The target is nuclear transport factor 2, a vertebrate protein.

Target sequence: MGDKPIWEQIGSSFIQHYYQLFDNDRTQLGAIYIDASCLTWEGQQFQGKAAIVEKLSSLPFQKIQHSITAQDHQPTPDSCIISMVADEDPIMGFHQMFLLKNINDAWVCTNDMFRLALHNFG

Starting minibinder: SERLRQARDFYLNMLGFLRATYRLARARKKETSSPEEREEYQRQMDGLARMAREPKRMLRRVLRLENQ

Folding the sequences together gives this model.
Amino acid sequence: MGDKPIWEQIGSSFIQHYYQLFDNDRTQLGAIYIDASCLTWEGQQFQGKAAIVEKLSSLPFQKIQHSITAQDHQPTPDSCIISMVADEDPIMGFHQMFLLKNINDAWVCTNDMFRLALHNFG
Amino acid sequence: SERLRQARDFYLNMLGFLRATYRLARARKKETSSPEEREEYQRQMDGLARMAREPKRMLRRVLRLENQ
């Protein structure tokens, strides 16, 4: 049994928690962002946890049931973690990138980029 | 504009519904041992993917217009 690198363990745990909150109770997503956080959602920027949570809560998804099909995690030279996520759904998938920073012994998201994957392959 | 935002939300909701239905059919296909049921679920999945083509095209257009 090889141990996974620590950044993969942290990144995958964050991703599991993030989408559990997103799919079940988006009002709690504020706990994972800070006032300095930035979200780019399909090219539109939202600055700060309040604006980010407002945007994500406004999306017209009932229970979209995000299903992550691929993840990649990298440590950065300044001890952050880049986590990249793909949902390969043929109808409406997405790609998302998170920059994770440890602040006060908690991993929070300071940067978030989201794009829908709207391919014509069914 | 408000019209573009409303159109975006309309197509997101439609695609979200098609996505949920597609994923349910895929799960049922994986669970059955009946070749006839597997083919029926595959036909359902193919039909849902075809139904999604126009909403996806429209959503891409709306997102581009929103960013102008």
């Amino acid at each position: 049994m090889g141990d996974k690198p620590i950044w993969e363990q942290i990144g995958s745990s964050f991703i599991q928690h993030y989408y559990q909150l997103f799919d079940n109770d988006r009002t709690q997503l504020g706990a994972i962002y800070i006032d300095a956080s930035c979200l780019t959602w399909e090219g539109q920027q939202f600055q700060g946890k309040a604006a980010i949570v407002e945007k994500l809560s406004s999306l017209p998804f009932q229970k979209i049931q995000h299903s992550i099909t691929a993840q990649d995690h990298q440590p950065t030279p300044d001890s952050c973690i880049i986590s990249m996520v793909a949902d390969e759904d043929p109808i409406m998938g997405f790609h998302q990138m998170f920059l994770l920073k440890n602040i006060n012994d908690a991993w929070v998201c300071t940067n978030d980029m989201f794009r829908l994957a709207l391919h014509n392959f069914g | 504009s408000e019209r573009l935002r409303q159109a975006r939300d309309f197509y997101l909701n439609m695609l979200g519904f098609l996505r949920a239905t597609y994923r349910l059919a895929r799960a049922r296909k994986k669970e059955t041992s009946s070749p006839e049921e597997r083919e029926e679920y595959q036909r359902q999945m193919d039909g849902l993917a075809r139904m999604a083509r126009e909403p996806k095209r429209m959503l891409r257009r709306v997102l581009r217009l929103e960013n102008q």

All structures and binding effects described here came from computational prediction, not from laboratory experiments.

## Candidate 1

The R19→K + A52→S + L63→I + N67→M variant was predicted to bind about as well as the starting design, which remained the reference. In binder helix 1, lysine 19 kept the salt bridge to target D87 and the hydrogen bond to the M92 backbone, but lost arginine's bonds to D89 and Q65. Retaining the positive charge probably helped. In helix 2, S52 and I63 preserved packing on target I91 and E42, while M67 traded a bond to E42's backbone for packing on G43.

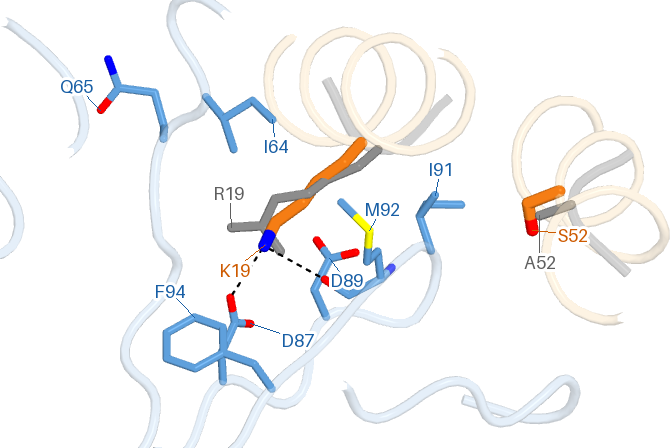
R19→K + A52→S near target Q65, D87, D89, I91 and M92, with old side chains gray, new ones orange and target residues blue. Each close-up shows one of several predicted models, with close polar atoms joined by dashes; a bond that most other predictions lack is treated as absent in the text.

## Candidate 2

L12→Y + K56→L + L59→F + E66→D made the binder much weaker in the prediction and was dropped. The larger Y12 reached beyond target P60 and F61 to I64 and M92. L56 lost lysine's hydrogen bond to the target's P90 backbone, and both it and F59 left L118, for F121 and L116 respectively. D66 had no lasting contact. The pose shifted, suggesting that the new shapes fitted the original arrangement poorly.

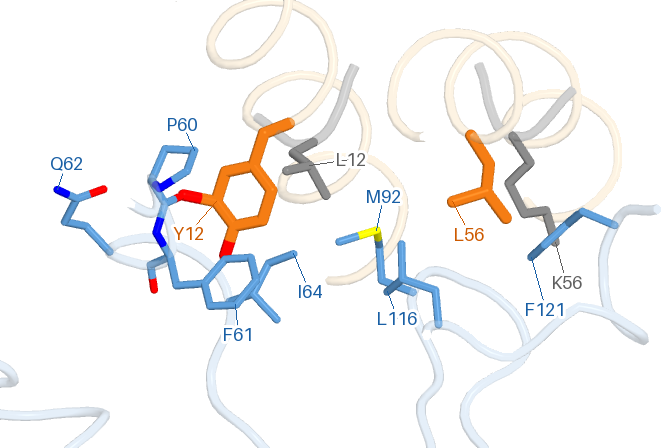
L12→Y + K56→L with target P60, F61, I64, M92 and F121.

## Candidate 3

N13→G + A49→Q stabilized the modelled complex, and this became the reference. Glutamine 49 extended from helix 2 onto target P90 and I91, where alanine had only grazed I91. Glycine 13 gave up most of its contact with target P60, as did binder D9, while L12 gained packing on target W41 and L116. Removing a side chain may have let helix 1 settle better, although neither mutation was tested alone.

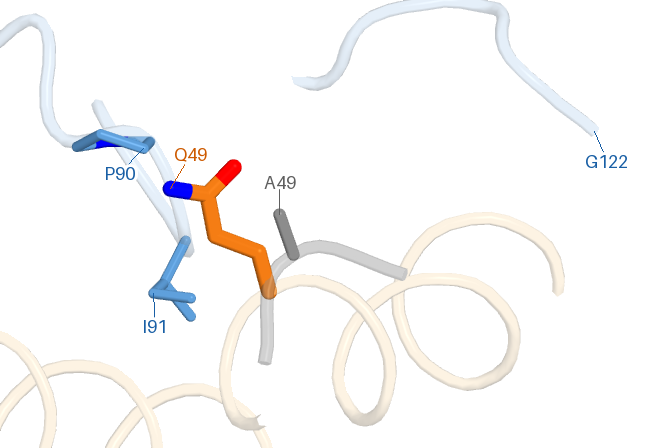
A49→Q beside target P90 and I91.

## Candidate 4

For R8→W + L63→Y, predicted binding fell below the reference, so the pair was discarded. Tryptophan removed a positive charge near target K55 and packed against W41, E42 and L116. Tyrosine exchanged leucine's packing on target E42 for a hydrogen bond to R115. These contacts looked favorable and did not explain the loss.

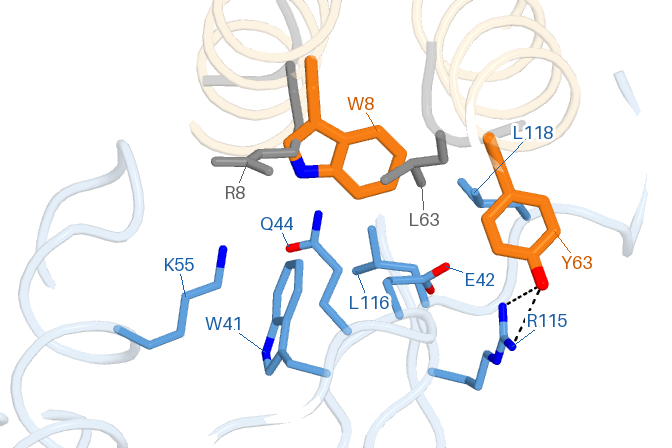
R8→W + L63→Y near target W41, E42, K55, R115 and L116.

## Candidate 5

The R19→T + A52→M + R60→F + L63→I form was expected to grip the target far less tightly and was not kept. Short, neutral threonine lost the salt bridges to target D87 and D89 and the backbone hydrogen bonds, the likeliest cause. Binder R23 and R26 picked up those aspartates without rescuing the design. M52 added contact with target M92, while F60 and I63 stayed on L118 and E42.

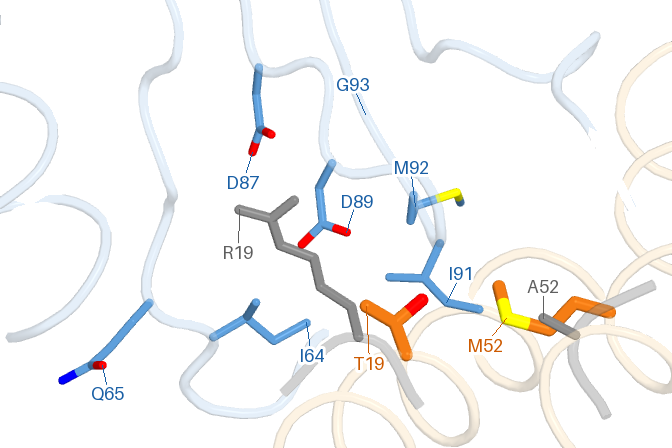
R19→T + A52→M near target Q65, D87, D89, I91 and M92.

## Candidate 6

The F17→D + R23→Q + L24→E + P35→R variant was a stronger predicted binder and took over as the reference. Glutamine 23 kept the hydrogen bond to the target's Q65 backbone but lost arginine's contacts with S67 and D89. The other mutated positions made no consistent target contact before or after, so contacts did not account for the gain. Replacing hydrophobic residues and a helix proline with charged ones might have benefited the binder's own fold.

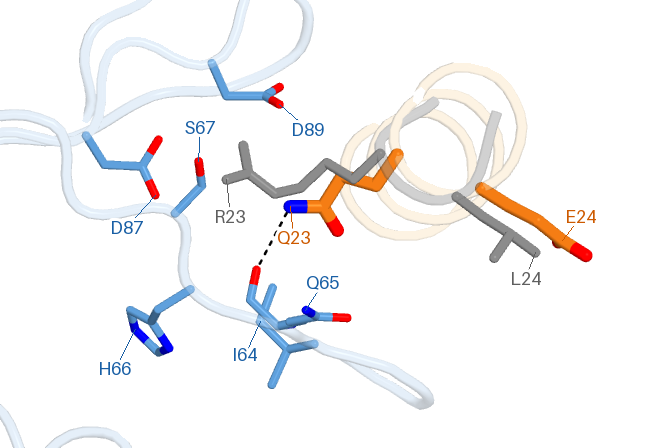
R23→Q + L24→E with target Q65, S67 and D89.

## Candidate 7

G13→V + L15→V + L18→Y + L59→Q sharply lowered predicted potency and was rejected. V13 restored packing on target P60, while binder L12 lost L116, partly reversing the rearrangement in candidate 3. V15 still met target M92, Y18 only brushed I91, and Q59 put a polar amide against L118. That mismatch, or valine's poor helix propensity, could have contributed.

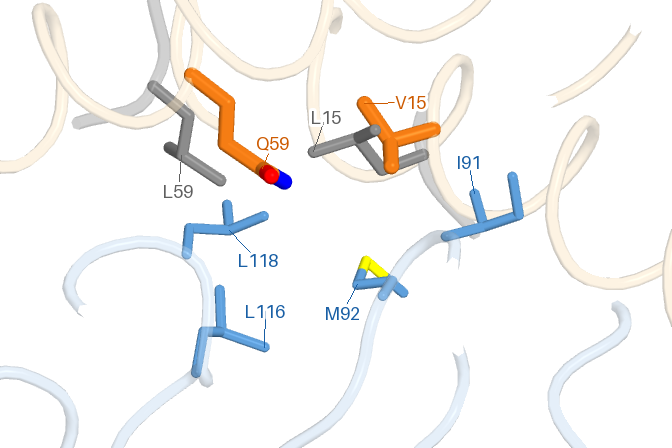
L15→V + L59→Q near target M92 and L118.

## Candidate 8

L12→M + R19→F + L59→I + R60→A strongly destabilized the computed complex, leaving the reference in place. M12 kept leucine's partners, and I59 and A60 still touched target L118. F19 packed on target I64, D89, I91 and M92, but its ring could supply neither arginine's salt bridges nor its hydrogen bonds. Packing was apparently a poor substitute in this acidic site.

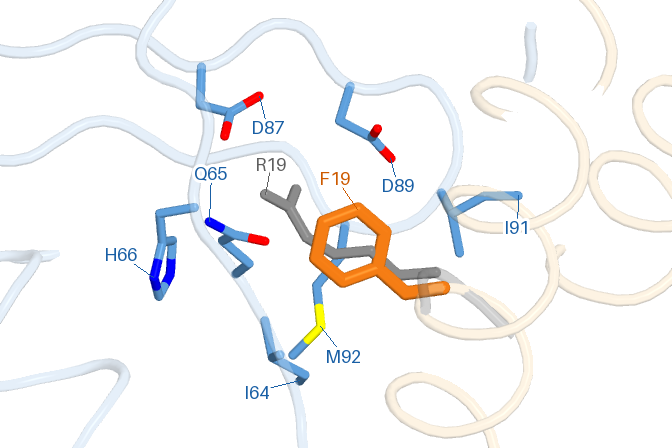
R19→F among target I64, D87, D89, I91 and M92.

## Candidate 9

With R19→N + L63→F, the prediction was a loss in binding, and neither mutation was retained. Asparagine hydrogen-bonded to target D89 but lacked the charge for salt bridges. F63 spread from target E42 onto W41, L116 and L118, while binder L12 lost L116 and L59 lost L118. The ring may simply have displaced existing packing.

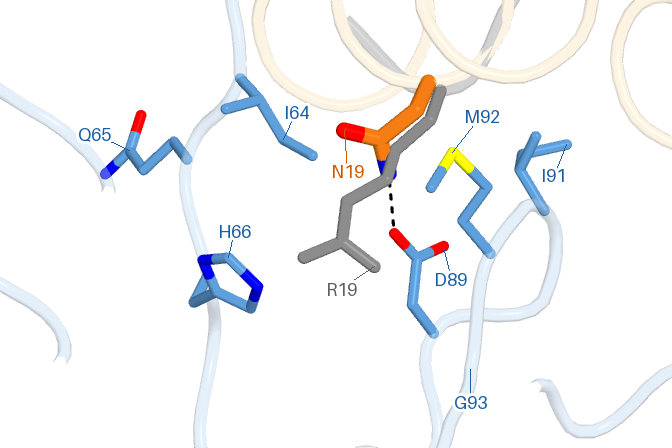
R19→N near target Q65, D89, I91 and M92.

## Candidate 10

The E31→A + R53→E form gripped the target about as tightly in the model, so the reference stood. Position 31 stayed clear of the target, and E53 merely grazed target N120. The charge reversal probably lay too far out to matter.

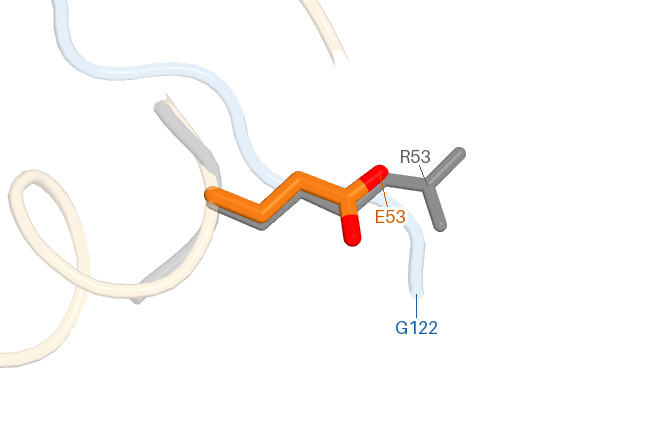
R53→E near target G122.

## Candidate 11

The R57→A + R61→Q variant was predicted to be roughly equivalent to the reference and was not adopted. Neither helix 2 position held a target contact before or after, so these positive charges seemed dispensable.

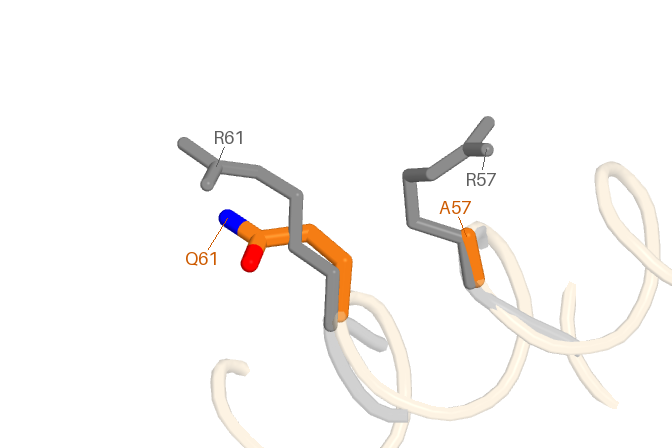
R57→A + R61→Q, with no target residue close enough to draw.

## Candidate 12

M51→Q + R53→E left the binder's expected potency about the same, and the reference was kept. Position 51 remained outside the interface, and E53 again only skimmed target N120, consistent with a tolerant edge.

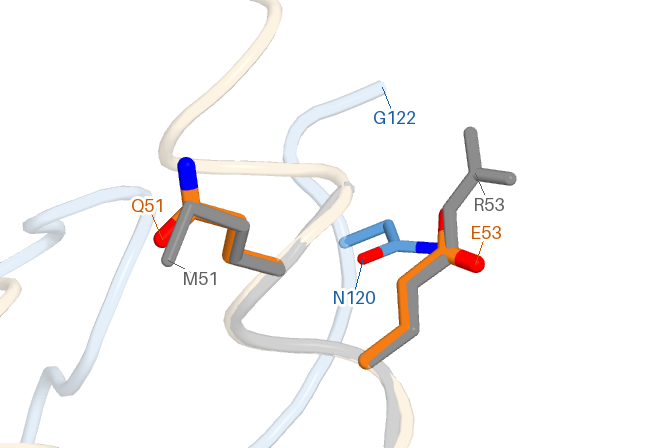
M51→Q + R53→E with target N120 and G122.

## Candidate 13

L48→D + L63→G destabilized the predicted complex and was set aside. Glycine removed the packing on target E42 and may have loosened helix 2. Aspartate, like leucine, hardly reached target I91, but it introduced a charge near a hydrophobic side chain. Either mutation could have been responsible.

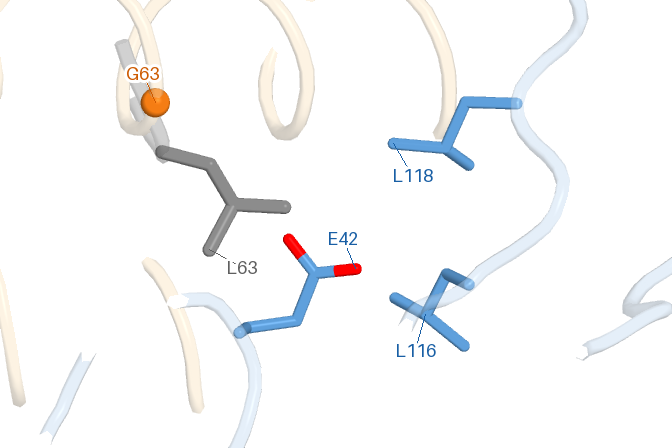
L63→G near target E42, L116 and L118.

## Candidate 14

For F10→H + E31→Q, computed binding was on a par with the reference, which stayed unchanged. Both helix 1 positions lacked stable target contacts with either side chain, which probably explained the tolerance.

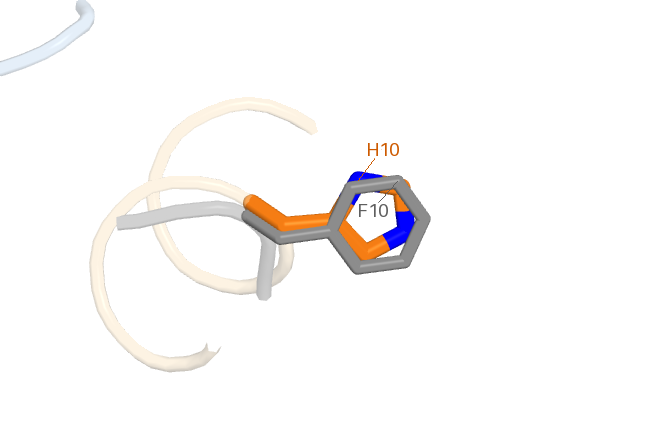
F10→H, with no target residue close enough to draw.

## Candidate 15

The L12→D + L15→M form held the target far less tightly in the prediction and was discarded. Aspartate kept target P60 and hydrogen-bonded to the F61 backbone, but lost leucine's packing on W41, F61 and L116. M15 added target I91 to its M92 contact, and the pose shifted. A charge in the hydrophobic patch was the more plausible cause.

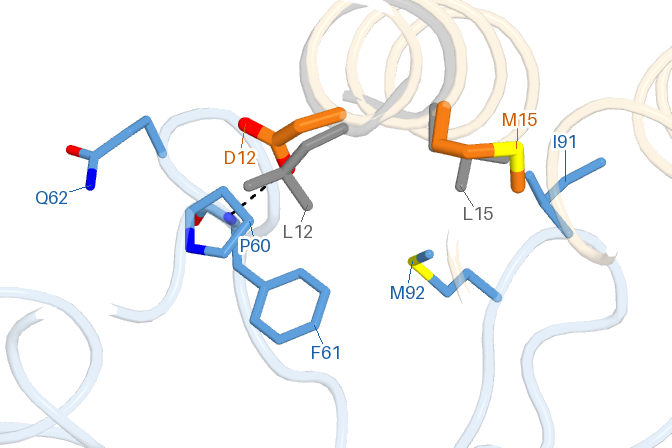
L12→D + L15→M near target P60, F61, I91 and M92, with the old binder laid onto the new pose.

## Candidate 16

The L12→F + Q49→I variant was a weaker predicted binder than the reference and was not carried forward. Phenylalanine kept leucine's partners and added target L59 and M92, while I49 packed on P90 and I91 as glutamine had. No lost contact explained the decline, though the ring may have been too bulky.

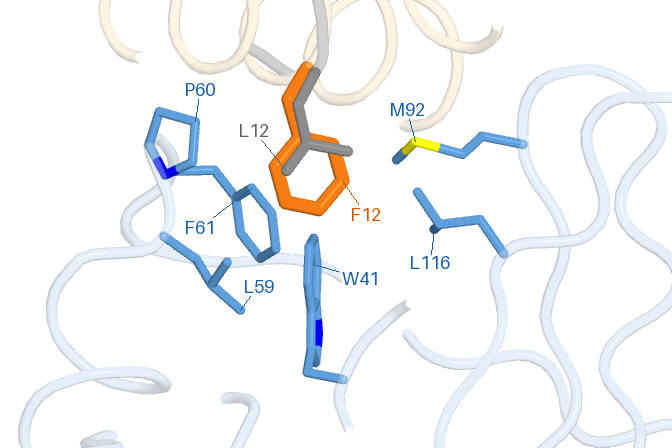
L12→F among target W41, L59, P60, F61, M92 and L116.

## The final design and what the target favors

Candidate 6 was the best overall, carrying N13→G + F17→D + R23→Q + L24→E + P35→R + A49→Q. It was predicted to bind far better than the start, with a confidently modelled interface.

Final sequence: SERLRQARDFYLGMLGDLRATYQEARARKKETSSREEREEYQRQMDGLQRMAREPKRMLRRVLRLENQ

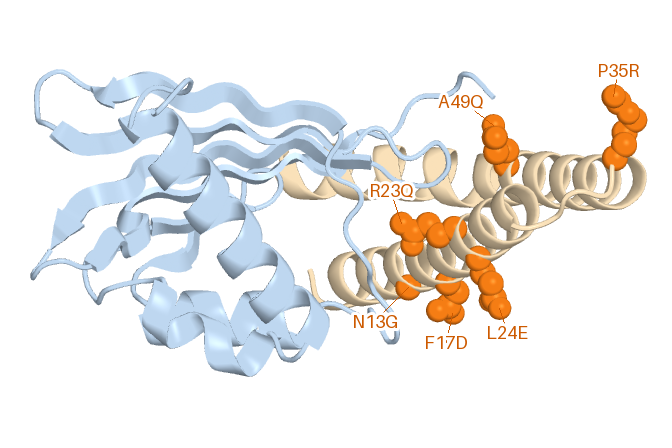
The final complex, with the target pale blue, the binder pale orange and side chains that differ from the start as orange spheres.

The predictions favored two anchors on binder helix 1. One was leucine at 12, against target W41, P60, F61 and L116. The other was a long, positive side chain at 19, where arginine paired with target D87 and D89 and bonded to the Q65 and M92 backbone. Lysine appeared tolerable there.

Around these, the favored design covered target M92 with L15, and the P90–I91 loop with Y22, Q49, A52 and K56. It placed L59 and R60 on target L118, and a medium-sized aliphatic residue at 63 on E42. Glycine at 13 and glutamine at 23 and 49 accompanied the predicted gains, while positions 10, 31, 51, 53, 57 and 61 tolerated the changes tried.

Because mutations came in groups, individual blame remained an inference. Still, the predictions argued against neutral residues at 19, charged or aromatic residues at 12, and glycine or aromatics at 63. Larger side chains that touched more of the target did not reliably improve predicted binding.